Q: How does a nanobody grip a surface where greasy methionines lie alongside aspartates and an arginine? The target is a GFA family protein from Myxococcia.

Target sequence: MTMLSGGCLCGGIRYALHAPIEGMDHCHCSMCRKAHGAAFATYGRVARSGHQLDDDEGLLERYRSSDAVTRSFCRRCGANLLFEHAAMPDAVFVPIGSLDGDPGLRPEAHIFVGSKAVWYDLQDALPRHDAYPPGLAD

Starting nanobody: QVQLQESGGGLVEAGGSLRLSCLGSGLLSSFEVVGWFRQAPGKEREFVASIFVSTGNTNYADSVKGRFTISRDNAKNTVYLQMSSLKPEDTAVYYCAGEIKGKEPVWGQGTQVTVSS

This is the structural model for those sequences.
């Protein structure tokens, strides 16, 4: 049973996870790289009903990065806190780097590797997928 | 060795009310979030309610929304779960849990709630 917390860089937005993280992947798509300024972004999938947001100051800002994808971030410090996909309305994706503690599981795969940054070489044995993992909404 | 202790469980008739208490061996303010979970026989432990300690913001499972209220009393270092309109399906062992930022949750021993028809 999971009870984890995390938040943005400035501390103005906090969240708690009351459901298990159901999967964790490294996403190499170009939007994830641009959104995070990184070679890839690591997301954990959680049931929407298990995600509690605490934002008394109203700092959460939403950006619709595609027809299907909304990315939410703190407008004060810029930290990305949530990825939502319209095809998976009952799930949310949490950038794992925003957790304060150890989620208890490890990344399972690299996804969207066809968009991998040319300057970064994968050095682990994790499975590599050109899109979402098998069985996740395509 | 931080510990949480639940109290206030018991037998209650359907439609009745009960208040559970969660008292910590350390200060409540050391927790980021405190929550109540429950486990019925043969089922997985499920989320009931939670409260962010600093802001007082609350969250509830759909199955209890409108019937249960979580609250805290800083002076008594206690988190409460006020349960109203109880149903037989609310019968379970109720656990409180506290998360210290960046650490594994601390769990209480549990208190039995039994709702008779």

A: It has to cover the nonpolar side chains while giving the polar ones partners. At the start, the binder's Val33, Phe37 and Pro105 gather around target Met3, its CDR2 loop hydrogen bonds to target Asp54 and Asp56, and its Glu32 pairs with target Arg14. Numbering runs sequentially along each chain, without an antibody scheme. Every structure and binding effect described here is computed, not measured.

Q: Call the best design so far the parent. What happens when a candidate changes the binder's glutamate 32 to lysine and phenylalanine 52 to leucine?

A: It is a large predicted loss, with no reliable bound structure. Lysine puts a positive charge where glutamate forms a salt bridge with target Arg14. Leucine removes the ring that lies against target Tyr15, Ala16, Gln52 and Asp54. Either could be responsible.

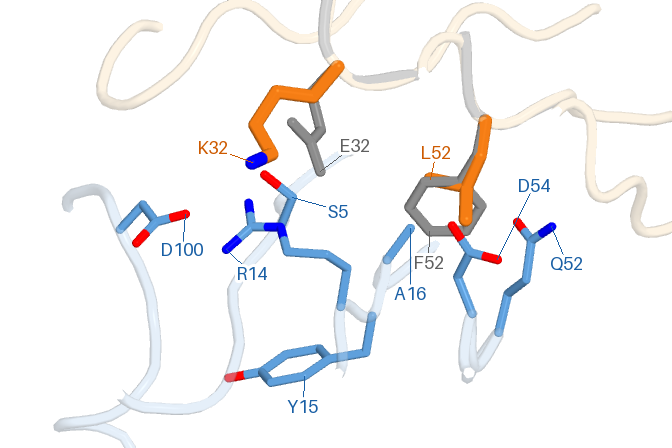
Glutamate 32 to lysine and phenylalanine 52 to leucine, overlaid on the parent's pose, with old side chains gray, new ones orange and target residues, including Arg14, Tyr15 and Asp54, blue. Throughout, dashed lines are the polar contacts of just the one model drawn; some don't hold up in repeat predictions, and the text doesn't count them.

Q: What about glycine 102 to tyrosine with proline 105 to serine?

A: This candidate is predicted to bind far more weakly, and it cannot be placed with confidence. In the parent's CDR3, Gly102 grazes target Asp100 and Gly101, while Pro105 rests on target Met3. Tyrosine may be hard to accommodate, and serine gives up a rigid, nonpolar ring.

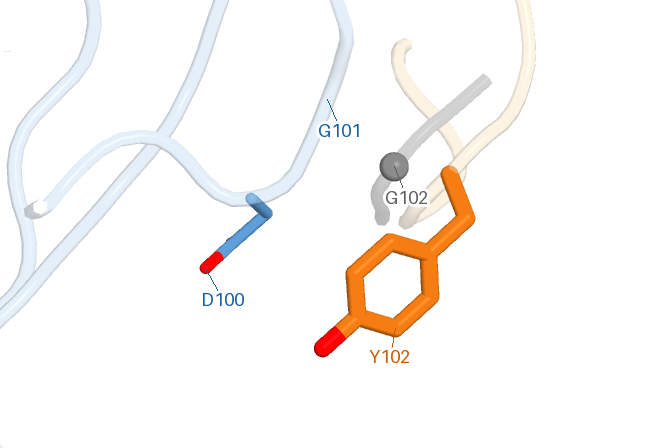
Glycine 102 to tyrosine, beside target Asp100 and Gly101.

Q: And valine 33 to phenylalanine with lysine 101 to asparagine?

A: The pair is expected to hurt badly, and no trustworthy complex emerges. Val33 in CDR1 sits against target Met3, where a large ring might crowd the fit. Asparagine also removes a long, positive side chain from beside target Asp100.

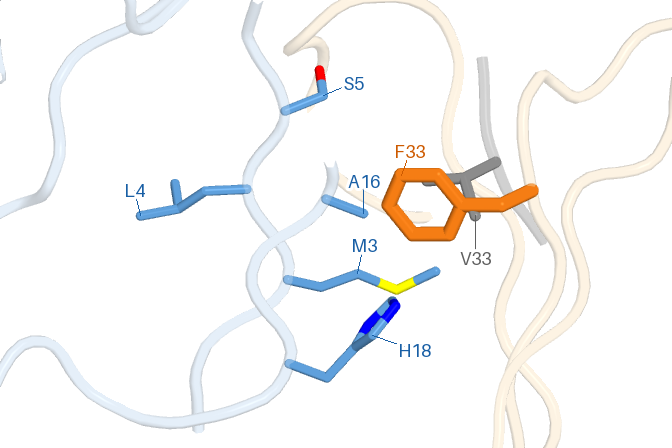
Valine 33 to phenylalanine, with target Met3, Ala16 and His18.

Q: Suppose the changes are valine 33 to leucine and alanine 97 to phenylalanine.

A: They are computed to be strongly unfavorable. Both add bulk near target Met3, which Val33 already contacts and Ala97 just reaches. Overfilling that space is plausible, though there is no dependable structure to confirm it.

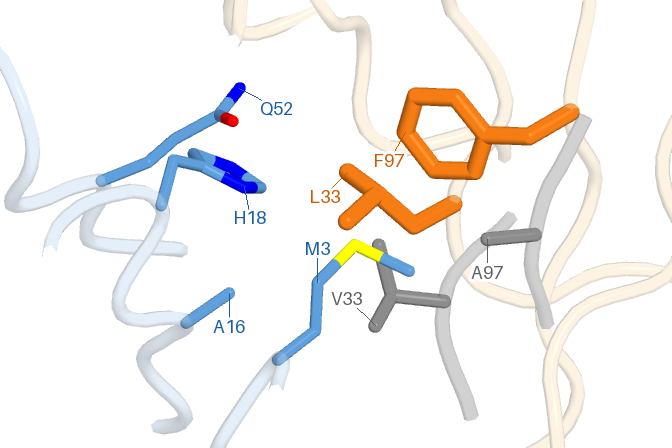
Valine 33 to leucine and alanine 97 to phenylalanine, near target Met3, Ala16 and His18.

Q: How does CDR2 respond to phenylalanine 52 to methionine and asparagine 57 to aspartate?

A: The modelled interaction gets much weaker, and the binder's placement becomes uncertain. Asn57 hydrogen bonds to target Asp54 and Asp56. Aspartate lacks the amide donor and would probably repel both, while methionine replaces the flat ring over target Tyr15 and Ala16 with a flexible chain.

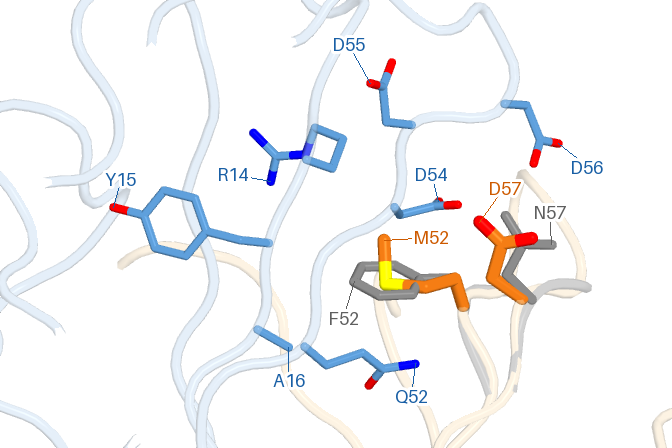
Phenylalanine 52 to methionine and asparagine 57 to aspartate, overlaid on the parent's pose near target Tyr15, Asp54 and Asp56.

Q: What comes of glutamate 99 to alanine with lysine 101 to arginine?

A: A predicted gain, and this candidate becomes the parent. Ala99 gives up glutamate's hydrogen bond to target Ser5 but stays against Met3 and Leu4, nonpolar neighbors that may prefer an uncharged partner. Arg101 adds a salt bridge to target Asp100, although, like lysine, it sits near the target's positive Arg14. Elsewhere, binder Glu32 meets target Ser5, and binder Ser50 loses its hydrogen bond to target His18. Neither change can take the credit alone.

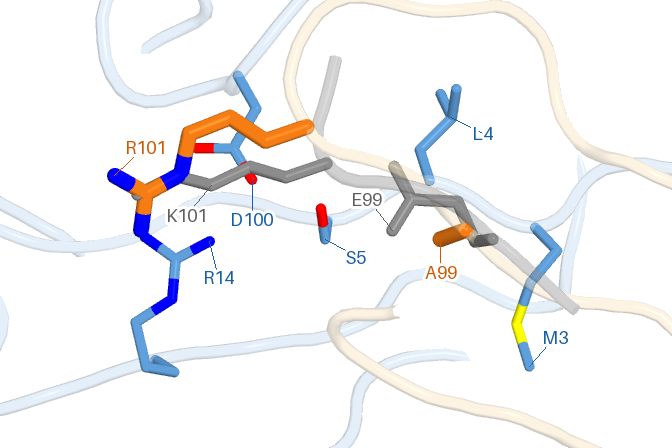
Glutamate 99 to alanine and lysine 101 to arginine, with target Met3, Ser5, Arg14 and Asp100.

Q: From that parent, what about arginine 101 to glutamate and proline 105 to alanine?

A: Predicted binding falls sharply, leaving no credible bound arrangement. Glutamate might suit target Arg14, but it would also face target Asp100, turning a salt bridge into likely repulsion. Alanine meanwhile offers target Met3 less surface than proline does.

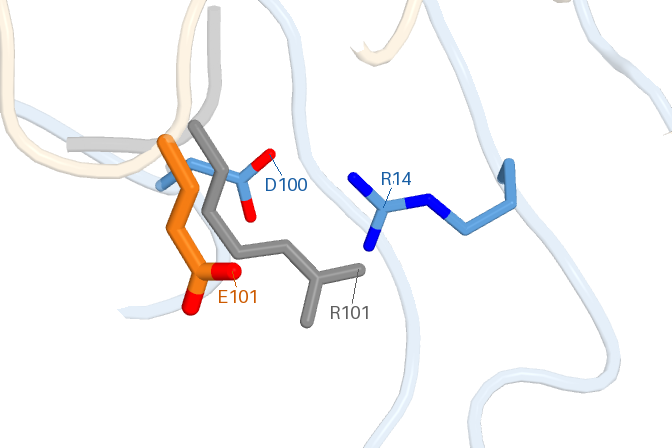
Arginine 101 to glutamate, with target Arg14 and Asp100.

Q: How about valine 33 to tyrosine with asparagine 57 to histidine?

A: Together they are expected to hurt. Tyr33 keeps valine's contacts with target Met3 and Ala16, reaches His18 and hydrogen bonds to the backbone of Leu4. His57 still bonds to target Asp54 but only leans against Asp56. That lost bond, or the strain of fitting larger rings, may outweigh the added contacts.

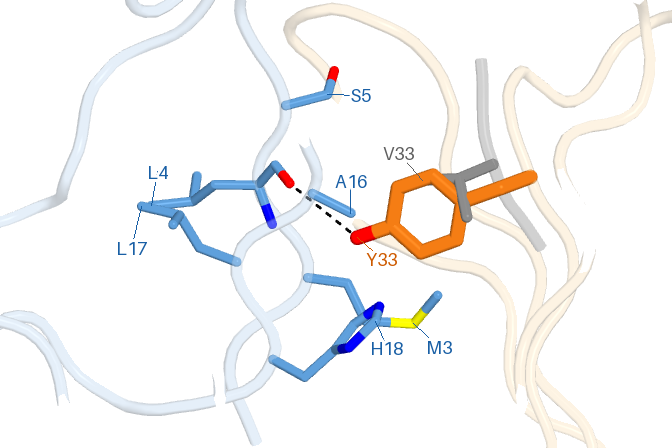
Valine 33 to tyrosine, among target Met3, Leu4, Ala16 and His18.

Q: And serine 30 to glutamate with arginine 101 to lysine?

A: Predicted binding is essentially unchanged, so the parent stays. Position 30 has no lasting contact with the target in either form. Lys101 remains against target Asp100 without the salt bridge, which suggests that the bridge is not decisive.

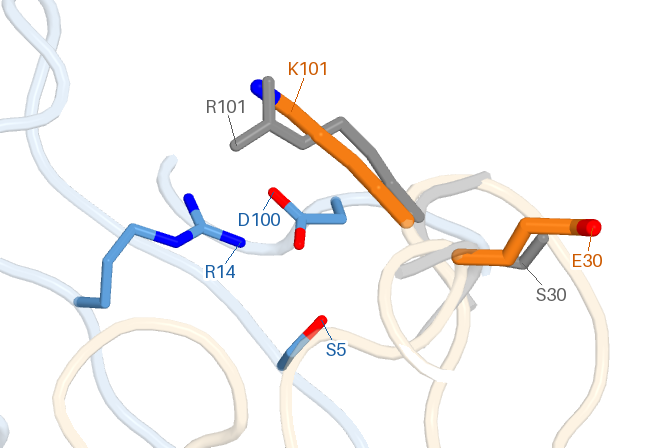
Serine 30 to glutamate and arginine 101 to lysine, with target Ser5, Arg14 and Asp100.

Q: What do glycine 102 to asparagine and lysine 103 to glycine do?

A: The modelled interaction gets stronger, and both changes carry forward. Asn102 only brushes target Asp100, and position 103 has no steady partner before or after. The differences appear elsewhere: binder Pro105 gains contact with target Leu4 and binder Trp107 with target Thr2, while Arg101 loses its salt bridge. Moving the flexible glycine may let CDR3 settle differently.

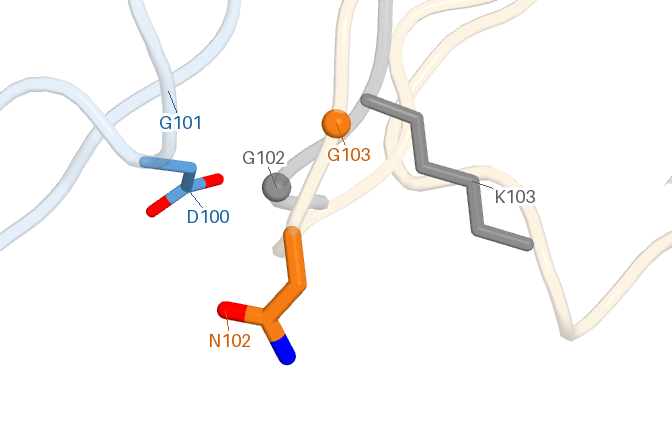
Glycine 102 to asparagine and lysine 103 to glycine, near target Asp100 and Gly101.

Q: What follows from valine 33 to proline with arginine 101 to asparagine?

A: A large predicted loss. Pro33 still meets target Met3 and Ala16, but Asn101 lets go of target Asp100, and binder Ala99 slips off Met3. A new backbone hydrogen bond between binder Ile100 and target Met3 does not compensate. Position 101 may need length or positive charge, or proline may distort CDR1.

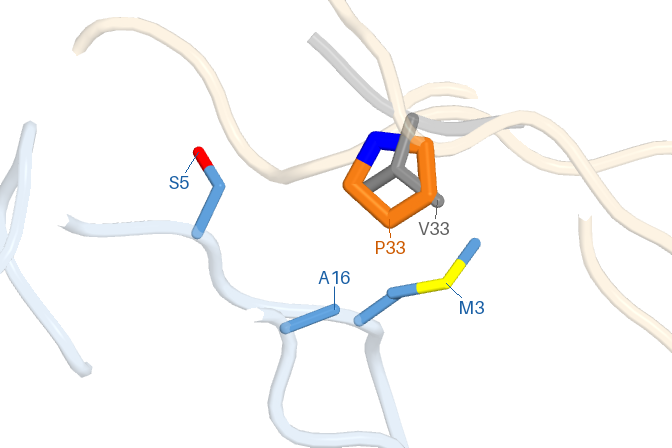
Valine 33 to proline, with target Met3, Ser5 and Ala16.

Q: What about glutamate 104 to alanine by itself?

A: That candidate is predicted to bind more tightly and becomes the parent. Neither side chain steadily touches the target, and the added contact is elsewhere, between binder Asn57 and target Asp54. The contacts do not really explain the gain, though shedding a negative charge near an acidic site might contribute.

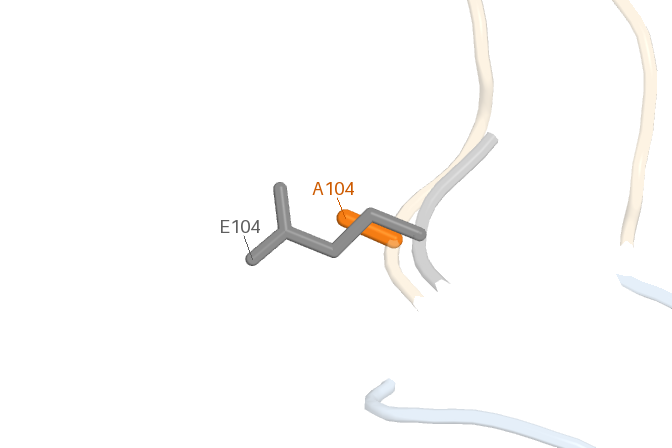
Glutamate 104 to alanine, with no target residue close enough to draw.

Q: And asparagine 57 to serine with proline 105 to alanine?

A: This is computed to be very unfavorable. The shorter Ser57 loses the hydrogen bonds to target Asp54 and Asp56. Ala105 scarcely reaches target Met3, whereas proline covers both Met3 and Leu4, so separate parts of the interface loosen together.

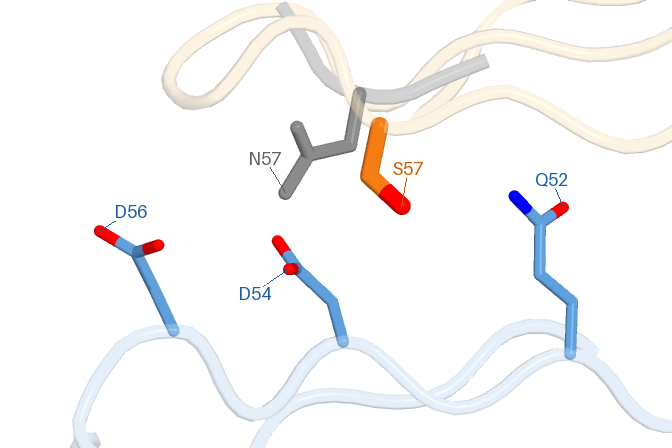
Asparagine 57 to serine, near target Gln52, Asp54 and Asp56.

Q: What if glycine 35 to leucine accompanies asparagine 57 to serine?

A: The modelled interaction gets far weaker. Leu35 reaches target Met3 and His18, but binder Val33 loses its hold on target Met3 and Ala16, as though displaced by the added bulk. Ser57 here bonds to target Asp54 but misses Asp56.

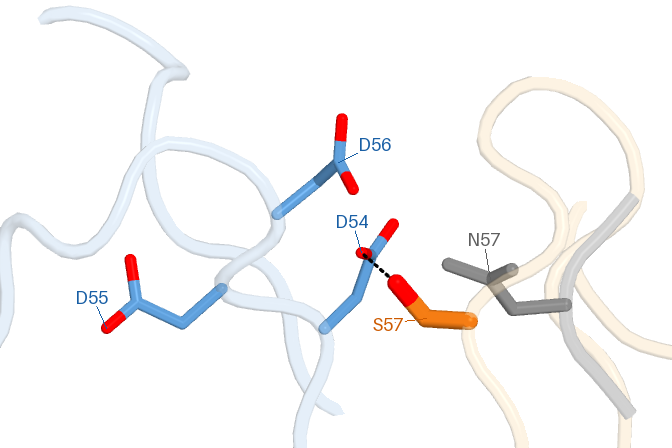
Asparagine 57 to serine, with target Asp54, Asp55 and Asp56.

Q: How does proline 105 to alanine fare alone?

A: It is a predicted loss. Contact with target Leu4 disappears, that with Met3 becomes marginal, and binder Ala99 leaves target Ser5. Proline probably supplies both nonpolar surface and loop shape. The loss is smaller than when serine also replaces Asn57, implying that the serine has its own cost.

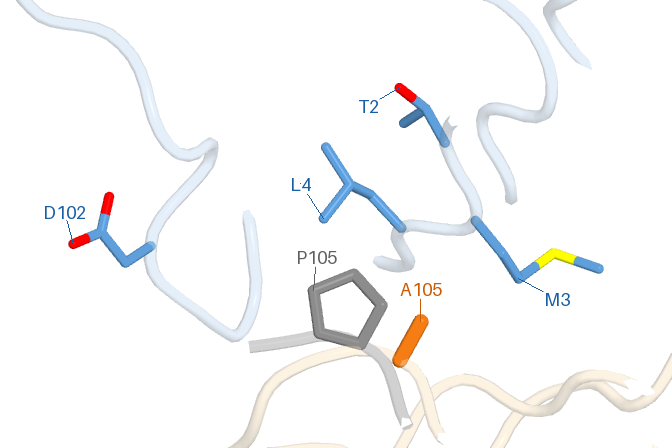
Proline 105 to alanine, beside target Thr2, Met3 and Leu4.

Q: And isoleucine 100 to glutamate?

A: It is expected to hurt a great deal. Binder Ile100 has no stable target contact, and glutamate merely skims target Ser5. Binder Ala99 loses contact with that serine, and binder Asn57 sits less snugly against target Asp54. These shifts hardly explain so large an effect. Isoleucine may support the loop, or the acidic site may disfavor another negative charge.

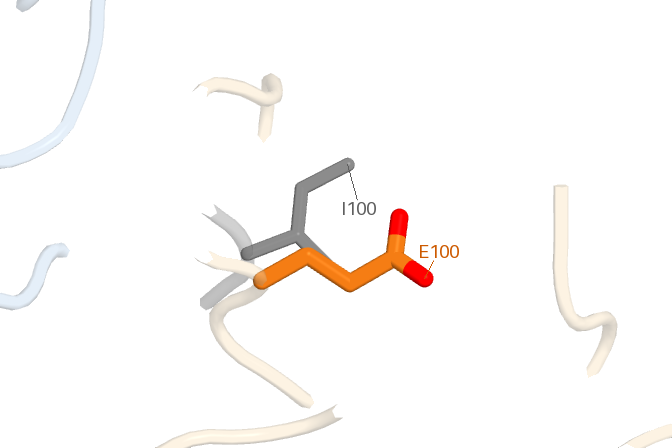
Isoleucine 100 to glutamate, with no target residue near enough to show.

Q: What about serine 30 to threonine with asparagine 57 to serine?

A: This candidate is predicted to bind more weakly. Thr30, like the serine it replaces, finds no regular partner. Ser57 loses the hydrogen bonds to target Asp54 and Asp56, making it the likelier cause.

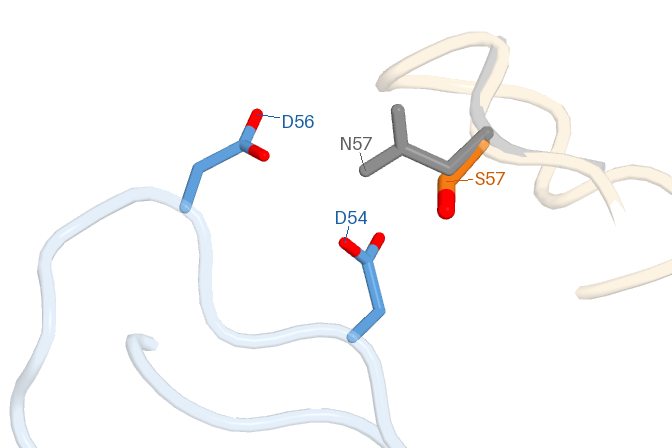
Asparagine 57 to serine, beside target Asp54 and Asp56.

Q: And asparagine 57 to serine together with isoleucine 100 to glutamate?

A: The predicted loss is large, and no convincing complex forms. The candidate removes the amide that links target Asp54 and Asp56 and adds a glutamate already computed to be very unfavorable alone.

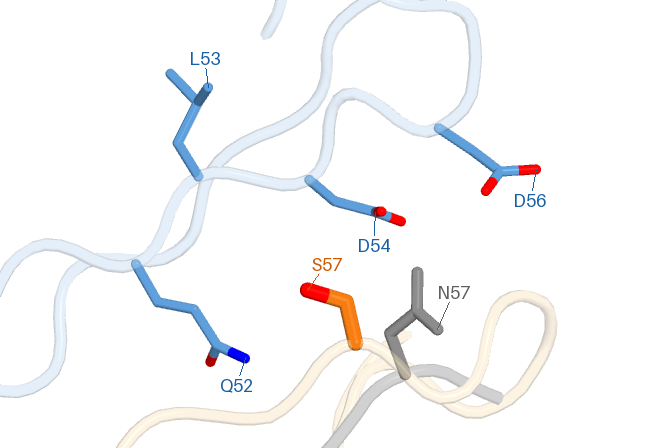
Asparagine 57 to serine, with target Gln52, Leu53, Asp54 and Asp56.

Q: Which design comes out best overall?

A: The one carrying glutamate 99 to alanine, lysine 101 to arginine, glycine 102 to asparagine, lysine 103 to glycine and glutamate 104 to alanine, all in CDR3.

Its sequence: QVQLQESGGGLVEAGGSLRLSCLGSGLLSSFEVVGWFRQAPGKEREFVASIFVSTGNTNYADSVKGRFTISRDNAKNTVYLQMSSLKPEDTAVYYCAGAIRNGAPVWGQGTQVTVSS

It is predicted to bind far more tightly than the starting nanobody, with moderate confidence in the interface. In its modelled complex, Arg101 again forms the salt bridge with target Asp100, and Asn102 makes a backbone-to-backbone hydrogen bond with that same residue.

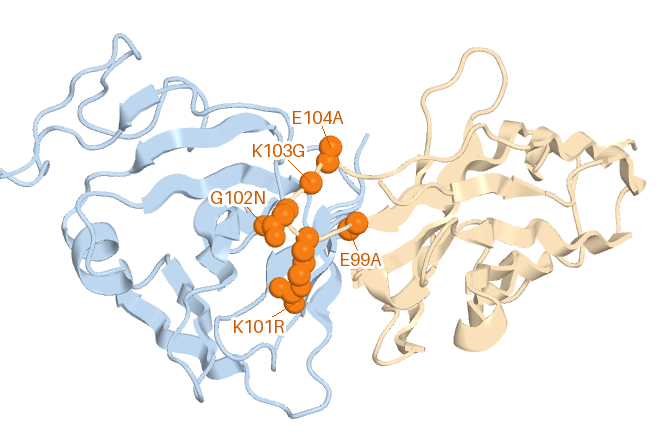
The whole final complex, with the target pale blue, the binder pale orange and side chains that differ from the start as orange spheres.

Q: So what does this target want from a binder?

A: The predictions favor compact nonpolar side chains around target Met3, namely the binder's Val33, Ala99 and Pro105, with the clearest evidence for proline. Framework residues Phe37, Arg45, Phe47 and Trp107 cover target Met1 and His18 between them, though no candidate varies them.

They also favor an amide at binder position 57 that reaches both target Asp54 and Asp56, and a long positive side chain at 101 beside target Asp100. Binder Glu32 opposite target Arg14 and the ring of binder Phe52 over target Tyr15 and Ala16 look worth keeping, although that evidence comes from paired changes. Even without steady contacts, isoleucine at 100 and alanine at 104 are each preferred to glutamate.

The predictions argue against extra bulk at binder positions 33, 35 and 97, against shortening or acidifying 57, and against negative charge at 100, 101 or 104.